Edits to an antibody Fv against a Burkholderiales HeH/LEM domain-containing protein

Target sequence, possibly a single domain of the protein: MEQVETMKVKSSDSATQGDFVLINKSDFNAEVHELFDPNGVTKKAMNVEEIKAALAAKNIVIPDGVTKKADLQALLDAANQENK

Starting Fv: VH: DVQLQESGPSLVKPSQTLSLTCSVTGDSISGKIWSWIRKFPGNRLEYMGYVLSESIKYYNPSLKSRISITRDTSKNQYYLDLNSVTTEDTATYYCANFFFNYWGQGTLVTVSA VL: DIVLTQSPATLSVTPGNSVSLSCRASQSVQNYLHWYQQKSHESPRLLIKAASTLESGIPSRFSGSGSGTDFTLSINSVETEDFGMYFCQQRGTNLTTFGGGTKLEIK

Backbone model:
Amino acid sequence: MEQVETMKVKSSDSATQGDFVLINKSDFNAEVHELFDPNGVTKKAMNVEEIKAALAAKNIVIPDGVTKKADLQALLDAANQENK
Amino acid sequence: DVQLQESGPSLVKPSQTLSLTCSVTGDSISGKIWSWIRKFPGNRLEYMGYVLSESIKYYNPSLKSRISITRDTSKNQYYLDLNSVTTEDTATYYCANFFFNYWGQGTLVTVSA
Amino acid sequence: DIVLTQSPATLSVTPGNSVSLSCRASQSVQNYLHWYQQKSHESPRLLIKAASTLESGIPSRFSGSGSGTDFTLSINSVETEDFGMYFCQQRGTNLTTFGGGTKLEIK
């Protein structure tokens, strides 16, 4: 009898399911699932349009000439850090 | 604890470049956004711009032809250069972080013949 | 640019009384409006962020309200340490700007 391989993904309803659920590895779909990391924040790579939308939601003016994804991501990362 | 301190000349002649240093202690400047603000006589505050890196900088459009904000991560400092100053540039200059919850003490710069 | 108009320019109050300071934006800034105190010979100090959120370490007699274009900073039972300048600041989609300030002084 073969064991079905499973993986942990982030729960969509942590109140009823806990922090993660098990799915078959063959059912993983990165468009709807996020890997669960119990020791860290789940990270999802953003495309340029998502980064721009996040910056706009924080009211951050993108400087002229800042067009590369890596530079936009650096700006968003810096803006997301809380200063004490 | 993060601390910011402005340094530079207190008197600059018209047409010269005003150059200031912000020294940051208690945290690295790398990966963070750092700002310059000035306060004119009469209590008007003006945001001048920010630097994140050599390629990621923002300048107030009213200053864009005259301002440069740069940094040196090895010294944990960032800098303001304002070219072609006039008496209208007389102000107290502050360095601050992006969210303005940390400010330097401010340094008064007088532009006078 | 978004213009922030603060009123009154000067507010005289006897300690123990309550006051309200106004900030009006020329267009909506949603709740991205912040309040600062600046006493003589000091740097600005953040009091209220996002219109109504009290900054850590700020006394609870300070409160903020409003959204869109009309904002109010309230000080319940003014203390002598509260005298000084108060500025509003917006962080909208445009260049961040400051109001002209309200001077709170002893009556």

The site comprised target residues K58, D71, A74, L75, A78, A79 and Q81 to N83 in helices, and N59, I60, V61, P63 and V66 in loops. Target residues carry no prefix, whereas H: and L: mark the antibody's heavy and light chains, each numbered sequentially. The structures were computed rather than measured, so every effect on binding is a prediction. Each design was made from, and compared with, the best so far, called the incumbent.

1. The edits were L to Q at position H:52, F to P at H:98 and Y to F at L:32. H:L52 had packed against A74, L75 and A78, and H:F98 against I60, while L:Y32 touched N59 and hydrogen-bonded to the A57 backbone. Predicted affinity fell sharply, and the starting Fv was retained. No reliable pose emerged, so the loss of hydrophobic packing was only a possible explanation.

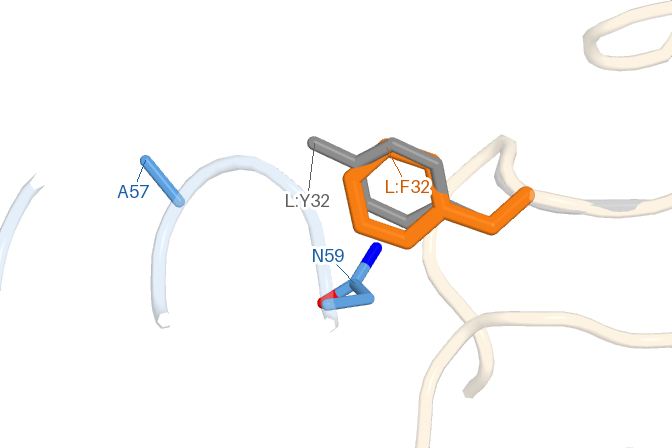
Y to F at L:32 near A57 and N59, with the old side chain gray, the new one orange and target residues blue, as in all close-ups. These views use one predicted model apiece and draw its polar contacts as dashes; only those that persist from model to model count as bonds in the text.

2. F to Y at position H:99 was paired with Y to W at L:32. H:F99 had rested on A79, and L:Y32 had contacted A57 and N59. Predicted affinity rose, and this design became the incumbent. H:Y99 hydrogen-bonded to the A79 backbone and packed against E82, while L:W32 covered K58 and N59. The added hydroxyl, the broader indole ring or both may have helped.

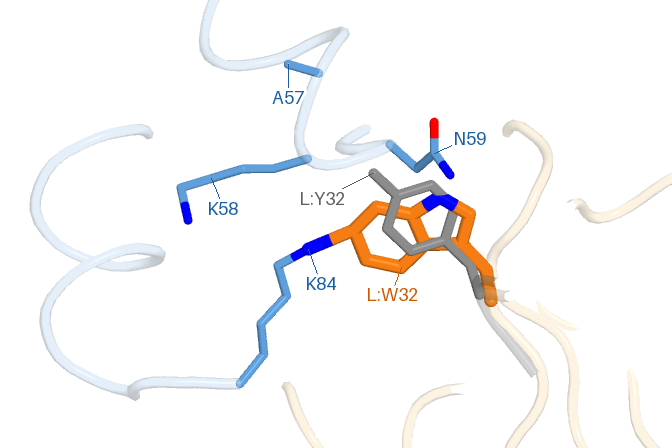
Y to W at L:32, with A57, K58, N59 and K84.

3. This design combined F to S at position H:98 with R to K at L:91. H:F98 had touched I60 and bonded through its backbone to E82. L:R91 had hydrogen-bonded to the K58 backbone and, through its own backbone, to N59. A large decrease in predicted affinity followed. Serine only grazed E82, lysine lay against N59 without the hydrogen bonds, and H:I33 lost its backbone bond to E82. Both ends of the interface had probably loosened.

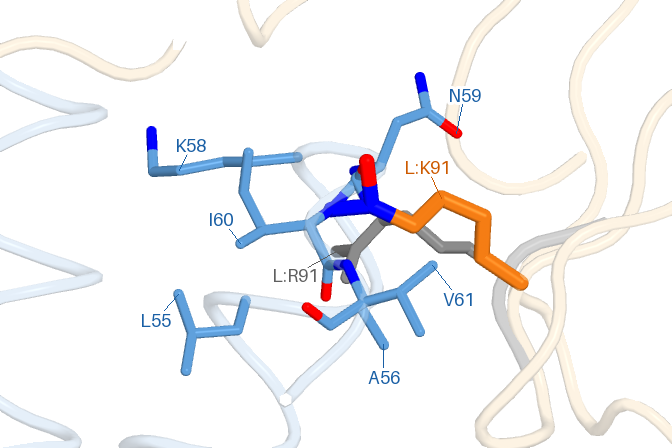
R to K at L:91, with K58, N59, I60 and V61.

4. The edits were I to L at position H:33, W to K at L:32, G to F at L:92 and N to Q at L:94. H:I33 had contacted L75, A78 and E82, and the light-chain residues had lain along K58, N59 and V61. Predicted affinity decreased. H:L33 kept the packing but lost the backbone bond to E82, and L:K32 scarcely reached N59. H:Y50 also lost its hold on V61 and P63. These losses apparently outweighed the packing of L:F92 on N59 and a bond from L:Q94 to the V61 backbone.

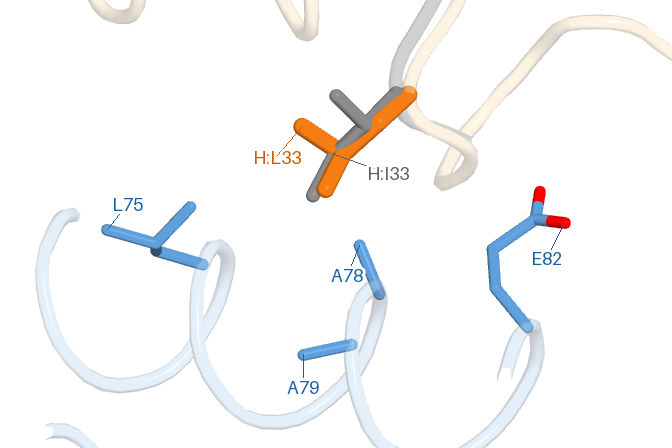
I to L at H:33, with L75, A78, A79 and E82.

5. Y to A at position H:50 accompanied N to Y at H:97. H:Y50 had bonded to the V61 backbone and packed against P63 and L75, whereas H:N97 only brushed E82. Predicted affinity was essentially unchanged, and the incumbent stayed. Alanine made no lasting contact, but the pose shifted, with H:Y97, H:Y58 and H:Y102 bonding to the backbones of Q81, V61 and K84, respectively. These bonds may have offset the missing ring.

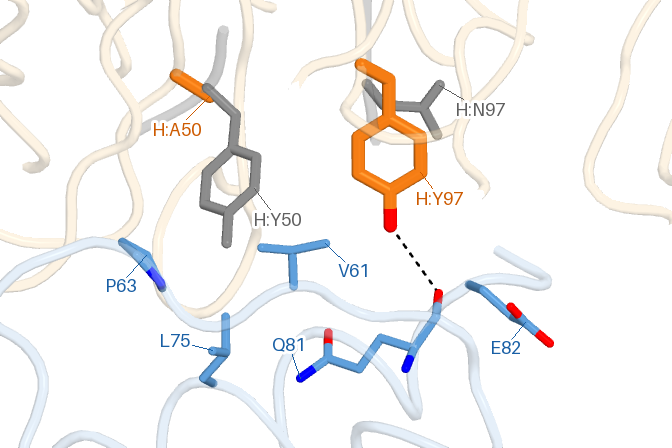
Y to A at H:50 and N to Y at H:97, with V61, P63, L75, Q81 and E82.

6. F to G at position H:98 was made with Y to F at H:99. H:F98 had contacted I60 and E82, and H:Y99 had touched E82 and bonded to the A79 backbone. Predicted affinity fell. Glycine had no stable contact, and H:F99 packed against A79, Q81 and E82 without the hydrogen bond. The missing ring, the missing hydroxyl or a more flexible CDR-H3 could each have contributed.

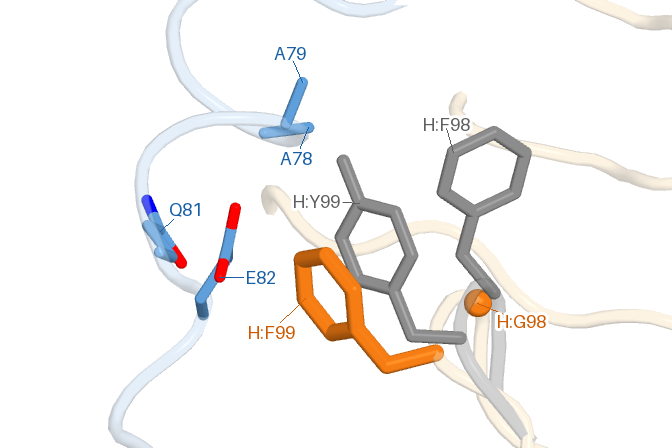
Y to F at H:99 and F to G at H:98, with A78, A79, Q81 and E82.

7. The edits were L to A at position H:52, which had packed against A74, L75 and A78, and L to M at L:95, which had grazed V61. The result was a decrease in predicted affinity. Methionine remained as marginal as its predecessor, while alanine kept only a faint contact with L75. The shortened side chain was the likelier cause, although H:I33 and H:I56 gained some packing on the same helix.

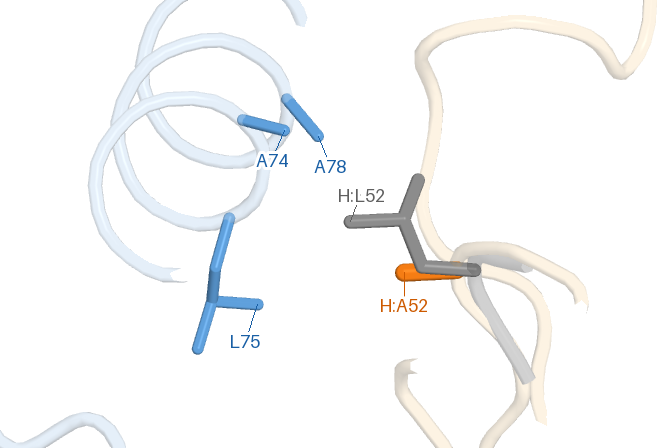
L to A at H:52, with A74, L75 and A78.

8. L to T at position H:52 was combined with F to M at H:98. The leucine had covered A74, L75 and A78, and the phenylalanine had contacted I60 and E82. Predicted affinity fell steeply, and the Fv could not be placed with confidence. A short, polar threonine may have suited the nonpolar helix face poorly, but its effect could not be separated from that of methionine.

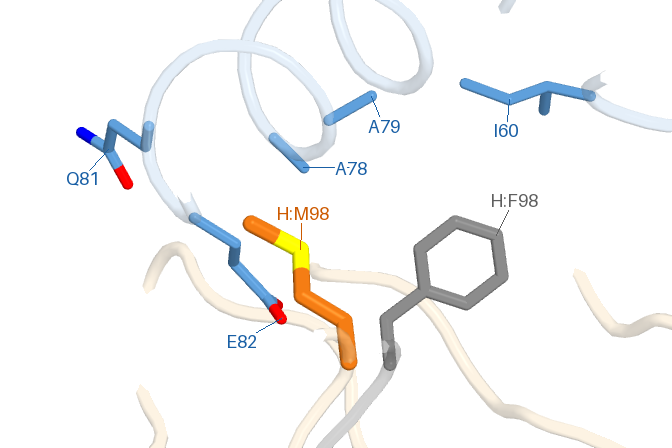
F to M at H:98, with I60, A78, A79, Q81 and E82.

9. This design carried Y to M at position H:58 and W to S at L:32. The tyrosine had lain against V61 and P63, and the tryptophan against K58 and N59. Predicted affinity held about level, and neither edit was kept. Methionine retained P63, serine hydrogen-bonded to N59, and H:S55 gained a bond to D71 as H:Y50 lost its bond to V61. Polar contacts seemed able to substitute for aromatic packing here.

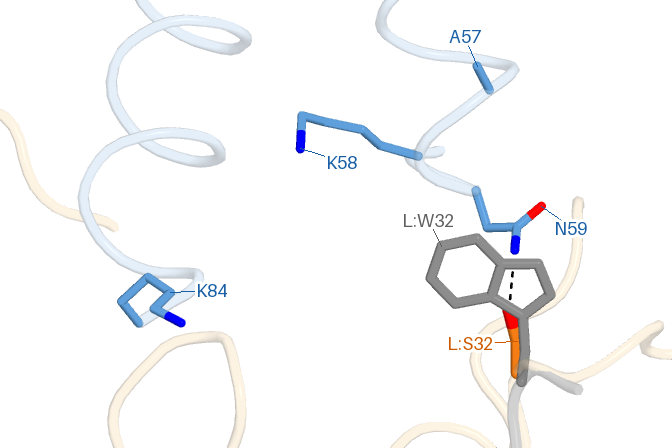
W to S at L:32, with A57, K58, N59 and K84.

10. I to E at position H:56 came with G to K at L:92. H:I56 had packed against V66 and D71, and L:G92 had lightly touched N59. Predicted affinity decreased greatly. There was no dependable pose to explain this, though repulsion between the new glutamate and D71 was plausible, as was crowding by the lysine.

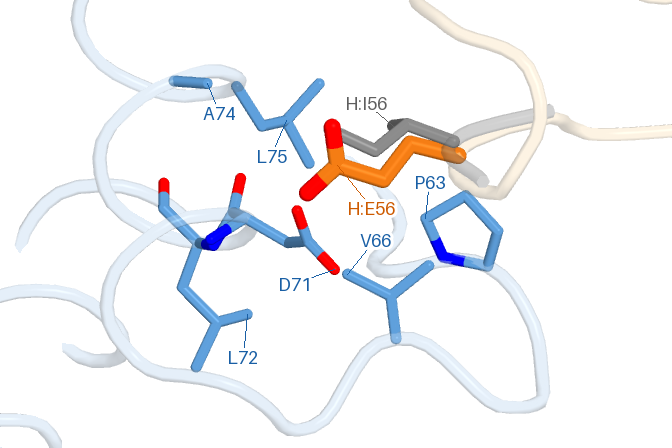
I to E at H:56, with P63, V66, D71 and L75.

11. The edits were L to W at position H:52, Y to H at H:58, Y to F at H:99 and R to K at L:91. In that order, the old residues had contacted the helix around L75, the loop at V61 and P63, A79 and E82, and K58 and N59. Predicted affinity fell far below the incumbent's. No credible pose was found, and no single edit could be blamed, although tryptophan may have been too bulky for the leucine's place.

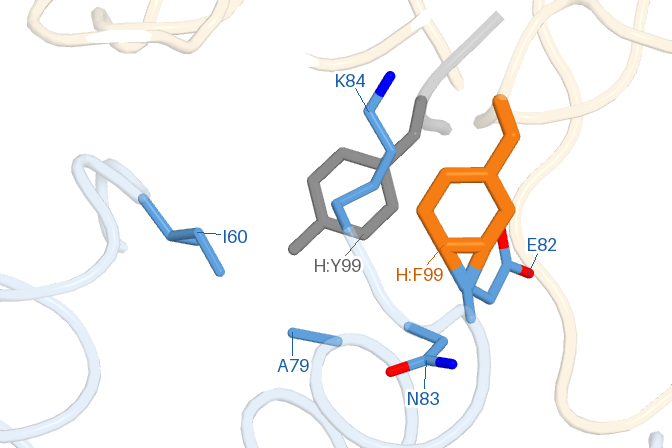
Y to F at H:99, with I60, A79, E82, N83 and K84.

12. This design combined S to T at position H:30, I to R at H:33 and Y to L at H:58. H:S30 had made no lasting contact, H:I33 had packed against L75 and A78 with a backbone bond to E82, and H:Y58 had touched V61 and P63. Predicted affinity increased, and all three edits were carried forward. H:R33 kept the backbone bond and added packing and a salt bridge with E82. H:T30 brushed Q81, H:L58 retained P63, and H:S55 bonded to D71, while H:Y50 largely disengaged. The charge pair was the likeliest source of the gain, though it was not tested alone.

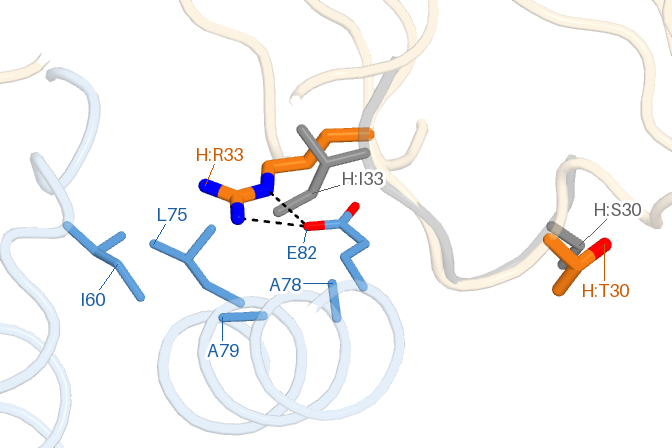
I to R at H:33 and S to T at H:30, with L75, A78, A79 and E82.

13. The edits were R to L at position H:33, Y to V at H:50 and S to P at H:55. H:R33 had paired with E82, H:Y50 had skimmed V61, P63 and L75, and H:S55 had bonded to D71. A steep fall in predicted affinity resulted, with no trustworthy pose. Leucine could not form the salt bridge and proline had no hydrogen-bond donor, so both acidic residues had presumably lost their partners.

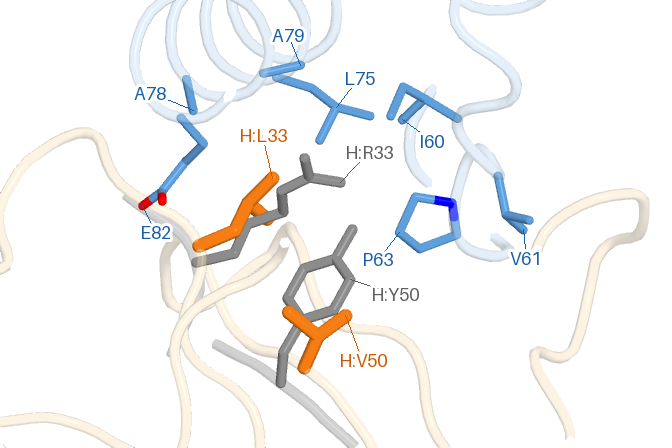
R to L at H:33 and Y to V at H:50, with V61, P63, L75, A78 and E82.

14. R to I at position H:33 was made with W to K at L:32 and G to Y at L:92. The arginine had held E82, while the tryptophan packed against N59 and the glycine grazed it. Predicted affinity decreased sharply. H:I33 rested on A78, L:K32 hardly touched N59, and L:Y92 packed there instead. L:R91 lost its backbone bond to N59, which probably compounded the loss of the salt bridge.

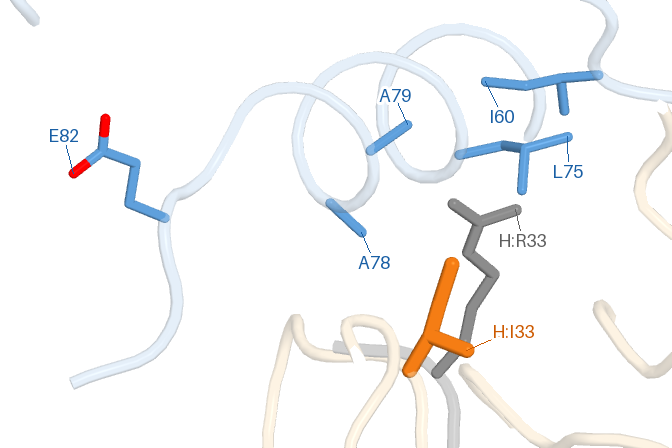
R to I at H:33, with L75, A78, A79 and E82.

15. The edits were Y to N at position H:99, E to A at L:55, T to G at L:93 and N to Q at L:94. H:Y99 had packed against E82, L:E55 had no stable contact, and L:T93 and L:N94 had only brushed V61. Predicted affinity rose, making this design the incumbent. H:N99 hydrogen-bonded to N83 and the E82 backbone, and H:L58 gained packing on V61. The edited light-chain positions stayed peripheral, which suggested, without proving, that the small amide's fit to the helix end mattered most.

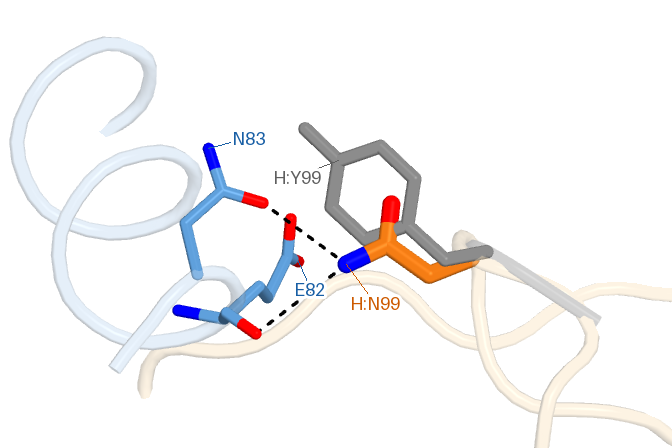
Y to N at H:99, with E82 and N83.

16. L to Y at position H:58 and W to Y at L:32 restored two starting residues. The leucine had touched V61 and P63, and the tryptophan K58 and N59. Little changed in predicted affinity, and the incumbent was retained. The tyrosines kept P63 and N59, respectively, and H:R33 gained packing on L75. Both positions appeared fairly tolerant, as in design 9.

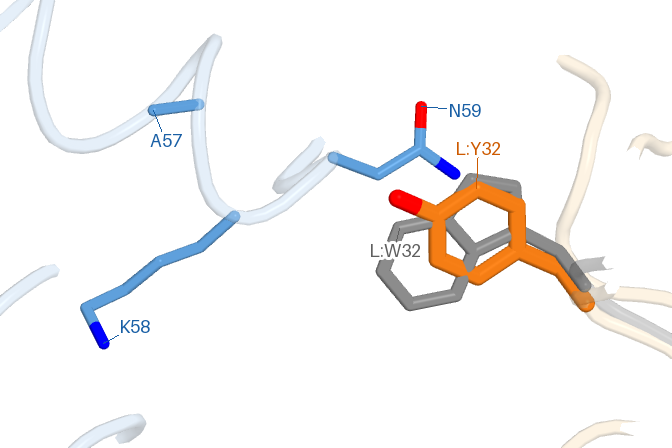
W to Y at L:32, with A57, K58 and N59.

17. This design carried R to I at position H:33, W to Y at L:32, G to Y at L:92 and Q to D at L:94. H:R33 had paired with E82, L:W32 had covered K58 and N59, and L:G92 and L:Q94 had grazed N59 and V61, respectively. Predicted affinity fell. H:I33 packed against A78, H:K32 lost Q81 and E82, and H:N99 lost its bond to N83. Both new tyrosines contacted N59 and L:D94 packed against V61, but this apparently did not repay the losses around E82.

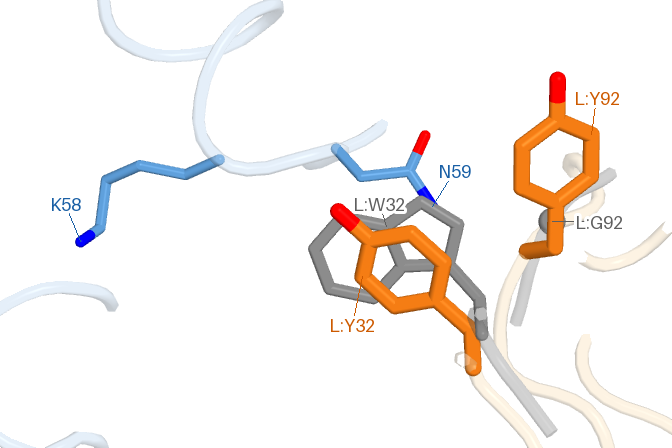
W to Y at L:32 and G to Y at L:92, with K58 and N59.

The best overall was design 15, which accumulated the edits of designs 2, 12 and 15. Its predicted affinity was far above that of the starting Fv, and its interface was modeled with confidence.

Final Fv: VH: DVQLQESGPSLVKPSQTLSLTCSVTGDSITGKRWSWIRKFPGNRLEYMGYVLSESIKLYNPSLKSRISITRDTSKNQYYLDLNSVTTEDTATYYCANFNFNYWGQGTLVTVSA VL: DIVLTQSPATLSVTPGNSVSLSCRASQSVQNWLHWYQQKSHESPRLLIKAASTLASGIPSRFSGSGSGTDFTLSINSVETEDFGMYFCQQRGGQLTTFGGGTKLEIK

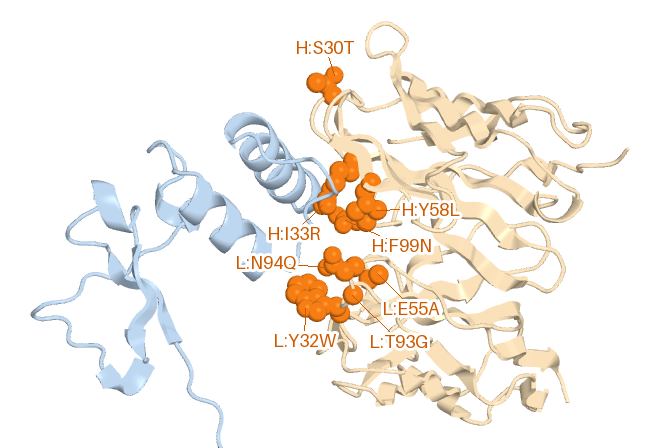
The final complex, with the target pale blue, the Fv pale orange and side chains that differ from the start as orange spheres.

The predictions favored polar partners on either side of a hydrophobic helix face, although no edit was tested alone. At one end, arginine at H:33 paired with E82, H:K32 packed against Q81 and E82, and asparagine at H:99 hydrogen-bonded to E82 and N83. At the other, serine at H:55 bonded to D71. Medium-sized aliphatic residues supplied the packing: H:L52 on L75 and A78, H:I56 on V66 and D71, and H:L58 on V61 and P63. The light chain held N59 through L:W32 and the backbone of L:R91. Positions H:50, H:58 and L:32 tolerated some variation.

The predictions disfavored every design that removed H:R33 or replaced H:L52, H:F98, L:R91 or L:G92, even though H:F98 and L:G92 were not prominent final contacts. Glutamate at H:56, proline at H:55 and lysine at L:32 likewise appeared only in designs whose predicted affinity decreased.